The target is a HEAT repeat domain-containing protein from Herbaspirillum.

Target sequence: MYKLYDEYLGRDFSSDYWSDEGISQAGLILSRFTDSDWSALATSCLGKPEKWGIRCAETLGDIQSYNAILVLLQLLKSVNSDIRVAVLDSIRSHLSSAAYISPHVQEITDAVAQIRESRGVDHIVNLVLTSIEKQMVRLQMG

Starting nanobody, numbered sequentially along the chain: DVQLQESGGGLVQAGGSLRLSCAASGSISKFLALGWWRQAPGKEREFVARILSLEAIFLADSVKGRFTISIDSAENTLALQMNRLKPEDTAVYYCFAGGQDPYWGQGTQVTVSS

Predicted starting complex, target first:
Amino acid sequence: MYKLYDEYLGRDFSSDYWSDEGISQAGLILSRFTDSDWSALATSCLGKPEKWGIRCAETLGDIQSYNAILVLLQLLKSVNSDIRVAVLDSIRSHLSSAAYISPHVQEITDAVAQIRESRGVDHIVNLVLTSIEKQMVRLQMG
Amino acid sequence: DVQLQESGGGLVQAGGSLRLSCAASGSISKFLALGWWRQAPGKEREFVARILSLEAIFLADSVKGRFTISIDSAENTLALQMNRLKPEDTAVYYCFAGGQDPYWGQGTQVTVSS
């Protein structure tokens, strides 16, 4: 299943097709991932192009598996700030899963701080970062 | 359901060494992530070491050069070798395995006296 997912994310989709069908179809492929498919994704995801990385982050936001969090955290190590922002946006979808997120609060918090320090005045990105910070405080308060 | 059991904790003098071990009820090779976190009294649980996909090793800056994480596939165990221990390494150490869901061990106490 990993090879199918990798090839699918690399296709030349329009923005409308990706939003309407692409994310959902990639989610169906992910729903069939084995342990070895998740391992292949985690070890390869940082070597992929920007568009692929953003699509990967977007498709992991709705996956009900801790494996999705682990791959998102791997993508959070990307040198590409647009990928890191997409990852943080998808992590917001998982923040209701305290057991999944609480071990990683420091890593997520550090990534938020790094983006704020390195980016200018992108208002939309700042709204995403602020939302994550509020939810991190709530997770720690219990 | 996966059960994790730590062993090897105890009391040691500063500068000493301990080796922690973690046994799992199922194959540890199935987990995308294996690792160790620790929690000192009055502090939040903090990351110590992780292996991703049985290959990539990550260490907290505070333990780099002193701690080594490893897997024994034949024994189905995760290990943490802790050298040149300091009083600030005193904590409960938790084994961690993450795949479909995250699993934690019960913890083992490590106490480093000055």

Nothing here was measured in an experiment; all structures and binding effects are computational predictions.

Problem: Binder Ala33, in CDR1, rests against target Leu70. What does Ala33Met do?

Solution: The mutant is predicted to bind more tightly and becomes the baseline. Met33 still meets Leu70, while binder Leu32, Phe96 and Pro102 gain contacts with target Trp38, Pro103 and Ala99, respectively. Binder Asp101 loses its hydrogen bond to target Tyr100. The longer, flexible side chain probably fills this hydrophobic area better.

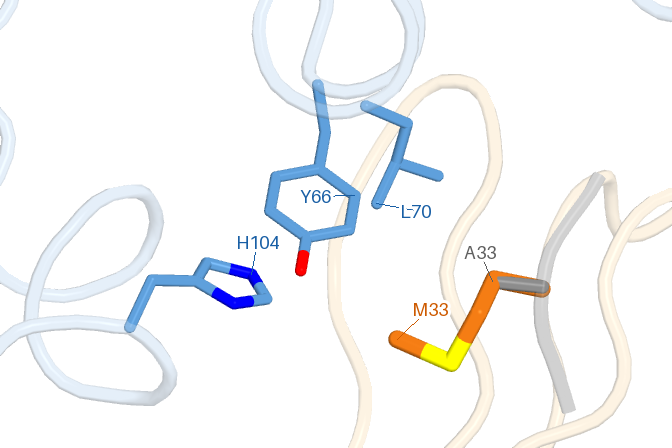
Ala33Met, with the old side chain in gray, the new one in orange, and target Tyr66, Leu70 and His104 in blue. In every panel, a dashed line is a polar contact in that particular model; the text follows the consensus of the predictions, so the two can differ.

Problem: Binder Ala56, in CDR2, has no lasting contact with the target. How does Ala56Ile fare?

Solution: Predicted affinity increases, and the edit is kept. Ile56 and its neighbor Glu55 both settle against target Thr43. Isoleucine plausibly reaches a surface that alanine is too short to cover.

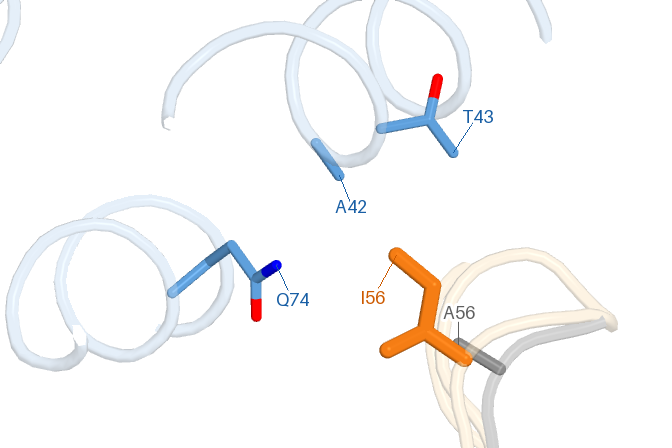
Ala56Ile beside target Ala42, Thr43 and Gln74.

Problem: Binder Asp101, in CDR3, now only grazes target Tyr66 and Tyr100. What follows from reversing its charge with Asp101Lys?

Solution: Predicted binding is about the same, so the baseline stays. Lys101 is just as peripheral, which may be why its charge matters little. Some nearby contacts lapse, including the hydrogen bond from binder Gln100 to target Gln64, at no evident cost.

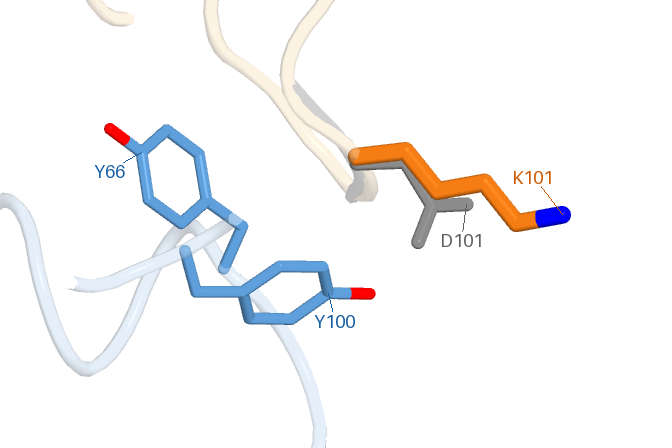
Asp101Lys near target Tyr66 and Tyr100.

Problem: Binder Gln100, in CDR3, lies against target Ser65 and hydrogen-bonds to it and to the Gln64 backbone. Its own backbone bonds to target Tyr66 and Tyr100. What does Gln100Asp do?

Solution: This mutant is predicted to bind more weakly and is dropped. Asp100 keeps most of the hydrogen bonds and adds one to target Asn67, but loses the Gln64 bond and the snug fit against Ser65. Shorter reach and the cost of partly burying a charge may both contribute.

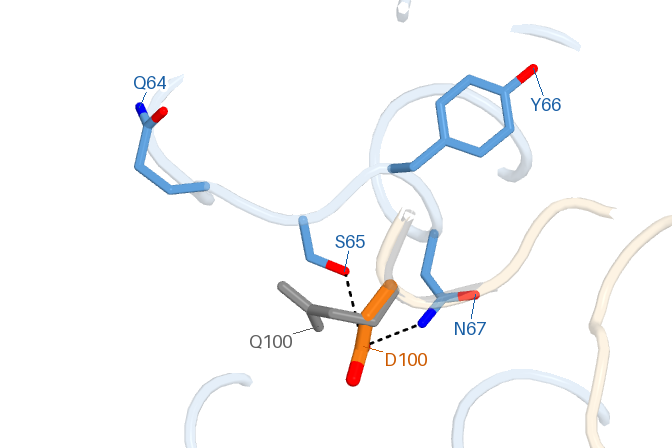
Gln100Asp with target Gln64, Ser65, Tyr66 and Asn67.

Problem: Binder Met33 contacts target Leu70. In CDR3, Phe96 meets target Tyr66 and Pro103, while Gly98 just brushes Tyr66 and Leu70. What happens with Met33Phe/Phe96Val/Gly98Val?

Solution: It underperforms badly in silico and is set aside. The binder cannot be placed reliably on the target, so there are no contacts to interpret. Redistributing bulk around Tyr66 and Leu70 may spoil the fit, but no single edit can be blamed.

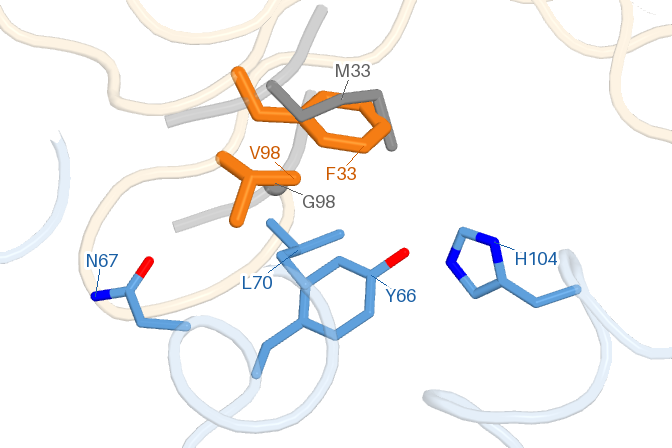
Met33Phe and Gly98Val with target Tyr66, Asn67, Leu70 and His104.

Problem: Binder Leu32, in CDR1, nestles among target Trp38, Ser39, Ala42, Asn67 and Leu70. Leu52, in CDR2, touches target Ala42 and Gln74, and binder Gly98 skims Tyr66 and Leu70. How does Leu32Phe/Leu52Val/Gly98Ser compare?

Solution: Predicted affinity decreases sharply, and the baseline holds. No dependable model of the complex emerges. Crowding at 32 or 98 and lost reach at 52 are all possible causes.

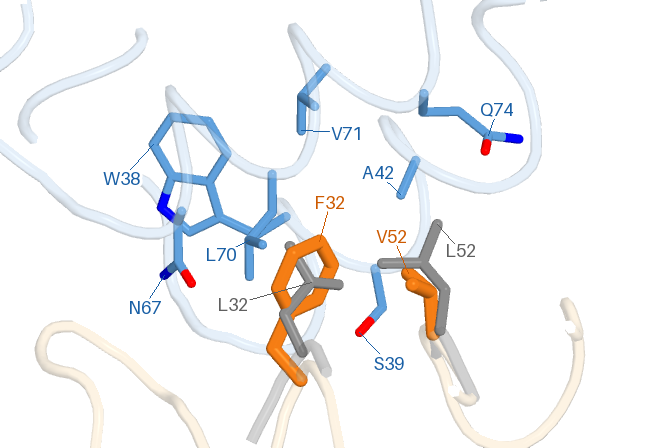
Leu32Phe and Leu52Val among target Trp38, Ser39, Ala42, Leu70 and Gln74.

Problem: Binder Lys30, in CDR1, makes only glancing contact with target Asp35, as binder Asp101 does with Tyr66 and Tyr100. Binder Met33 leans on target Leu70. What comes of Lys30Arg/Met33Val/Asp101Tyr?

Solution: The mutant is predicted to bind far worse and is not kept. Arg30 and Tyr101 stay marginal. Val33 still touches Leu70, but the contacts with target Trp38 and Pro103 that arrived with Met33 disappear. That hints at a cost of shortening residue 33, although the edits are not separated.

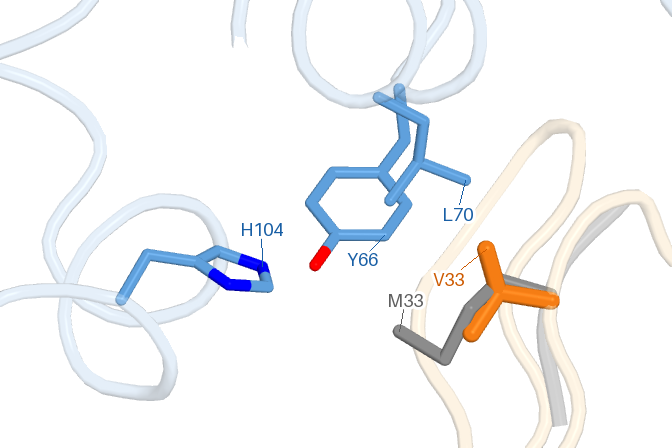
Met33Val with target Tyr66, Leu70 and His104.

Problem: Binder Leu32 sits between the target helix carrying Trp38, Ser39 and Ala42 and the one carrying Asn67 and Leu70. What does Leu32Trp do?

Solution: Predicted affinity decreases greatly, so leucine stays. Trp32 retains those partners, reaches target Val71 and hydrogen-bonds to Asn67. However, binder framework residue Trp37 loses its hydrogen bond and packing with target Pro103, and binder Glu55 leaves Thr43. The large ring seems to shift the binder, gaining local contacts at the expense of distant ones.

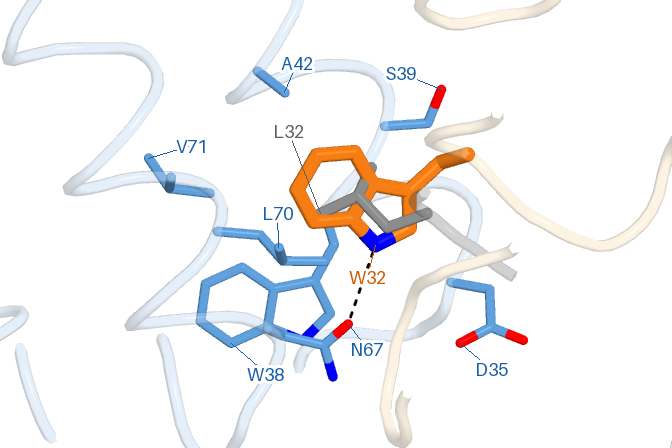
Leu32Trp among target Trp38, Ser39, Ala42, Asn67, Leu70 and Val71.

Problem: Binder Met33 touches target Leu70, while Glu55 and Ile56 in CDR2 share target Thr43. How does Met33Leu/Glu55Pro/Ile56Tyr fare?

Solution: It is predicted to bind much more weakly and is discarded. Leu33 keeps Leu70, and Tyr56 touches Thr43 and bonds to its backbone, but Pro55 disengages. Binder Leu32 also parts from target Trp38 and Ser39, and Leu52 from Ala42. Proline or the bulky tyrosine may reshape CDR2, though the edit at 33 could matter too.

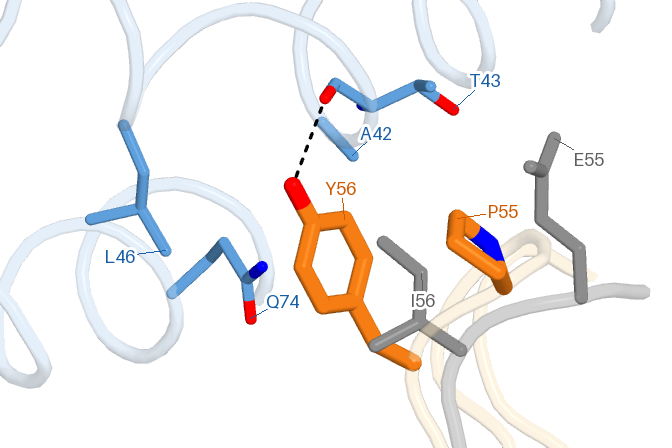
Ile56Tyr and Glu55Pro with target Ala42, Thr43, Leu46 and Gln74.

Problem: Binder Ser53, in CDR2, hydrogen-bonds to target Ser39. What is the effect of Ser53Leu?

Solution: The mutant strongly underperforms in silico, and serine is retained. How it would sit on the target is uncertain. Leucine has no hydroxyl for the hydrogen bond and is probably too large for the spot.

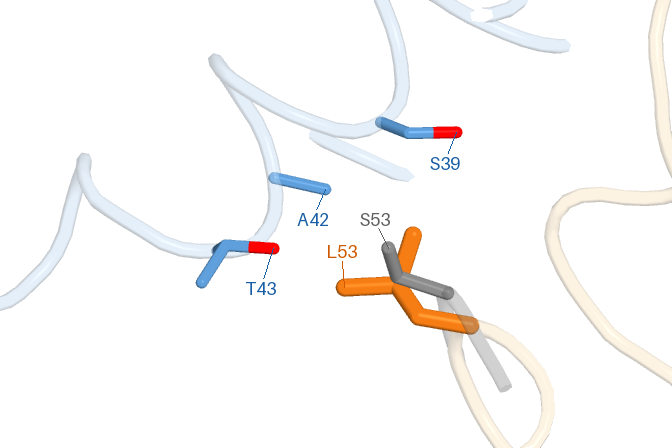
Ser53Leu beside target Ser39, Ala42 and Thr43.

Problem: Binder Gly98 has only faint contact with target Tyr66 and Leu70. What happens with Gly98Arg?

Solution: A large decrease in predicted affinity leaves the baseline unchanged, and the modelled complex is too uncertain to read. Sparse contact need not mean spare room: a long, charged side chain may be hard to accommodate beside these largely nonpolar residues.

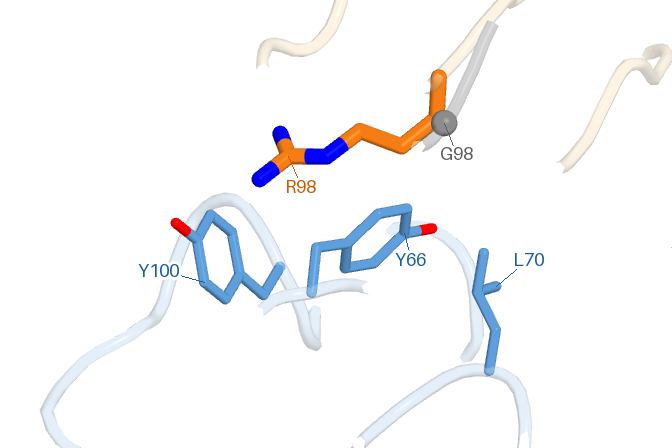
Gly98Arg with target Tyr66, Leu70 and Tyr100.

Problem: In CDR2, binder Leu54 has no regular partner and Phe58 lies along target Lys77. Binder Asp101 grazes target Tyr66 and Tyr100. What comes of Leu54Arg/Phe58Asp/Asp101Lys?

Solution: The mutant outperforms the baseline in silico, and all three edits are carried forward. Asp58 forms a salt bridge with Lys77, while Arg54 finds no steady partner and Lys101 stays peripheral. The gain comes even though binder Gln100 loses hydrogen bonds to target Gln64 and Tyr100. The salt bridge is a plausible cause, especially as binder Arg50 puts another positive charge near Lys77. Still, Phe58Asp is not tested alone, so the credit belongs to the set.

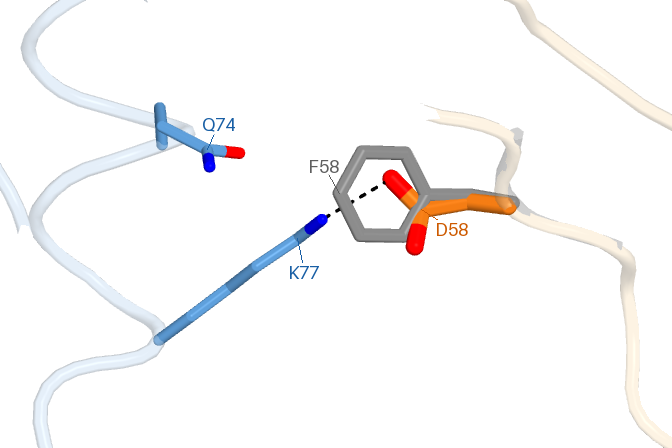
Phe58Asp with target Gln74 and Lys77.

Problem: Binder Ser53 now fits against target Ser39, hydrogen-bonding to both its side chain and its backbone. What does Ser53Arg do?

Solution: It is predicted to bind far worse and is dropped. Arg53 still bonds to Ser39 and extends to target Thr43, but the backbone bond is gone and binder Leu32 loses target Trp38. Since leucine also fares poorly here, small size seems to matter as well as polarity.

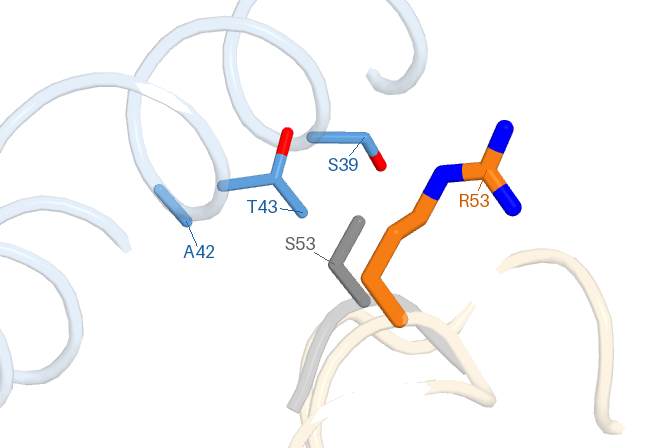
Ser53Arg beside target Ser39, Ala42 and Thr43.

Problem: Binder Pro102, in CDR3, rests on target Tyr66 and Tyr100. Binder Lys30 lightly brushes target Asp35, as Gly98 does Tyr66 and Leu70. How does Lys30Arg/Gly98Thr/Pro102Val compare?

Solution: Predicted affinity decreases steeply, with no trustworthy binding arrangement, and the baseline stands. Thr98 is a suspect, because every mutant so far that replaces Gly98 behaves this way, but this combination cannot establish the cause.

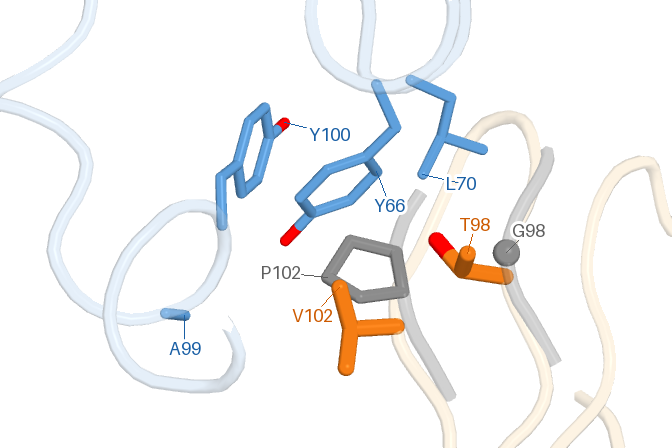
Pro102Val and Gly98Thr with target Tyr66, Leu70, Ala99 and Tyr100.

Problem: With binder Pro102 against target Tyr66 and Tyr100, what does Pro102Val do alone?

Solution: Predicted affinity is essentially unchanged, and proline stays. Val102 keeps both tyrosines and adds target Ala99, and further packing appears elsewhere without clear benefit. Another compact nonpolar residue apparently serves as well, suggesting that the preceding loss involves the other edits.

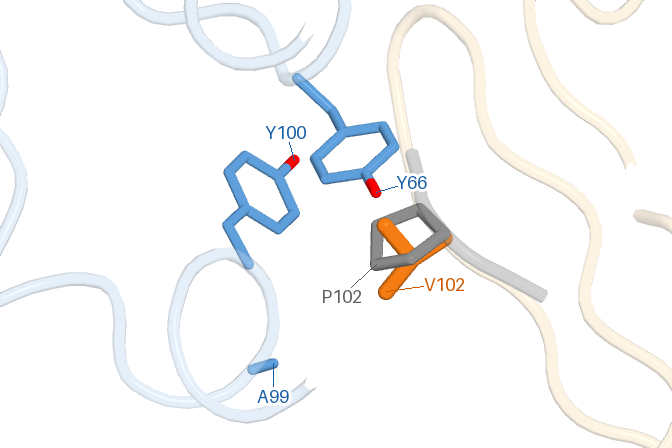
Pro102Val with target Tyr66, Ala99 and Tyr100.

Problem: Binder Gly98 still hardly reaches target Tyr66 and Leu70. What is the effect of Gly98Ala?

Solution: The mutant performs on a par with the baseline in silico and is not adopted. Ala98 makes proper contact with Tyr66. There appears to be room for a methyl group, though perhaps little more.

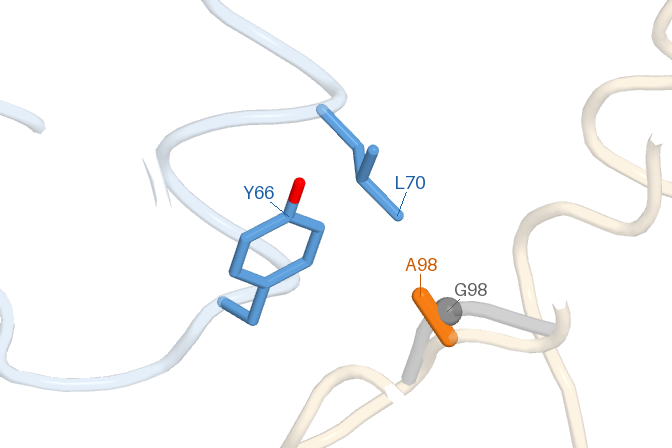
Gly98Ala beside target Tyr66 and Leu70.

Problem: Binder Pro102 remains in contact with target Tyr66 and Tyr100. How does Pro102Lys fare?

Solution: It is predicted to bind much more weakly and is set aside. Lys102 keeps both tyrosines, adds target Ala99 and Pro103, and hydrogen-bonds to the Ala99 backbone, so the contacts do not explain the loss. One possibility is the cost of burying an unpaired charge where proline and valine are tolerated.

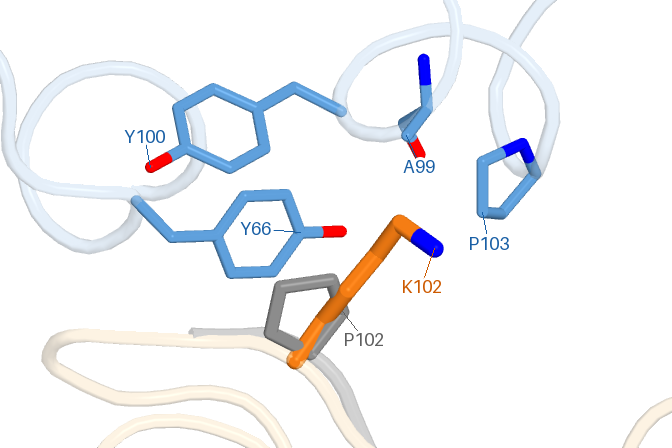
Pro102Lys with target Tyr66, Ala99, Tyr100 and Pro103.

The best design overall is Ala33Met/Leu54Arg/Ala56Ile/Phe58Asp/Asp101Lys. It is predicted to bind far better than the starting nanobody, and its interface is modelled with confidence.

Final sequence: DVQLQESGGGLVQAGGSLRLSCAASGSISKFLMLGWWRQAPGKEREFVARILSREIIDLADSVKGRFTISIDSAENTLALQMNRLKPEDTAVYYCFAGGQKPYWGQGTQVTVSS

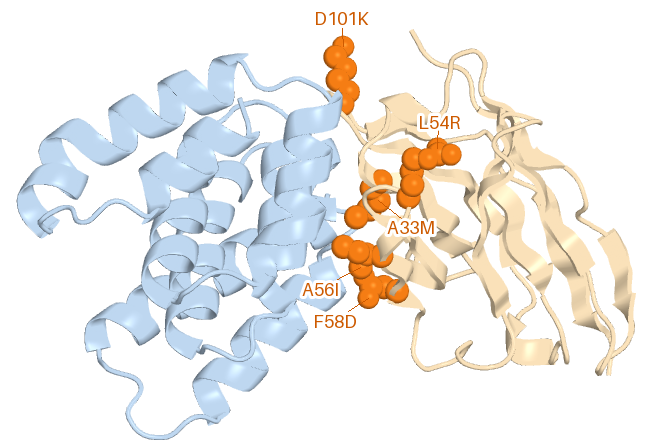
The whole final complex, with the target in pale blue, the binder in pale orange and the side chains that differ from the start as orange spheres.

Against this target, the predictions favor well-fitted hydrophobic side chains along the helices: binder Leu32 and Met33 around target Leu70, Leu52 against Ala42 and Gln74, and Ile56 on Thr43. They favor a small hydrogen-bonding residue, serine, at binder position 53, facing target Ser39. Aspartate at 58 complements target Lys77, though its support comes from a combined mutant, and binder Arg50 pairs with target Glu107.

In CDR3, the modelled interface relies on Phe96 against target Tyr66 and on backbone hydrogen bonds from Gly99 and Gln100 to target Asn67 and Tyr66. The predictions prefer glutamine to aspartate at binder position 100, and accept glycine or alanine at 98, proline or valine at 102, and either charge at 101. Framework Trp37 and Trp104 cover target Pro103.

The predictions disfavor tryptophan at binder position 32, bulky residues at 53 or 98, and lysine at 102. Extra contacts alone are a poor guide, particularly when they bury a charge or loosen another part of the interface.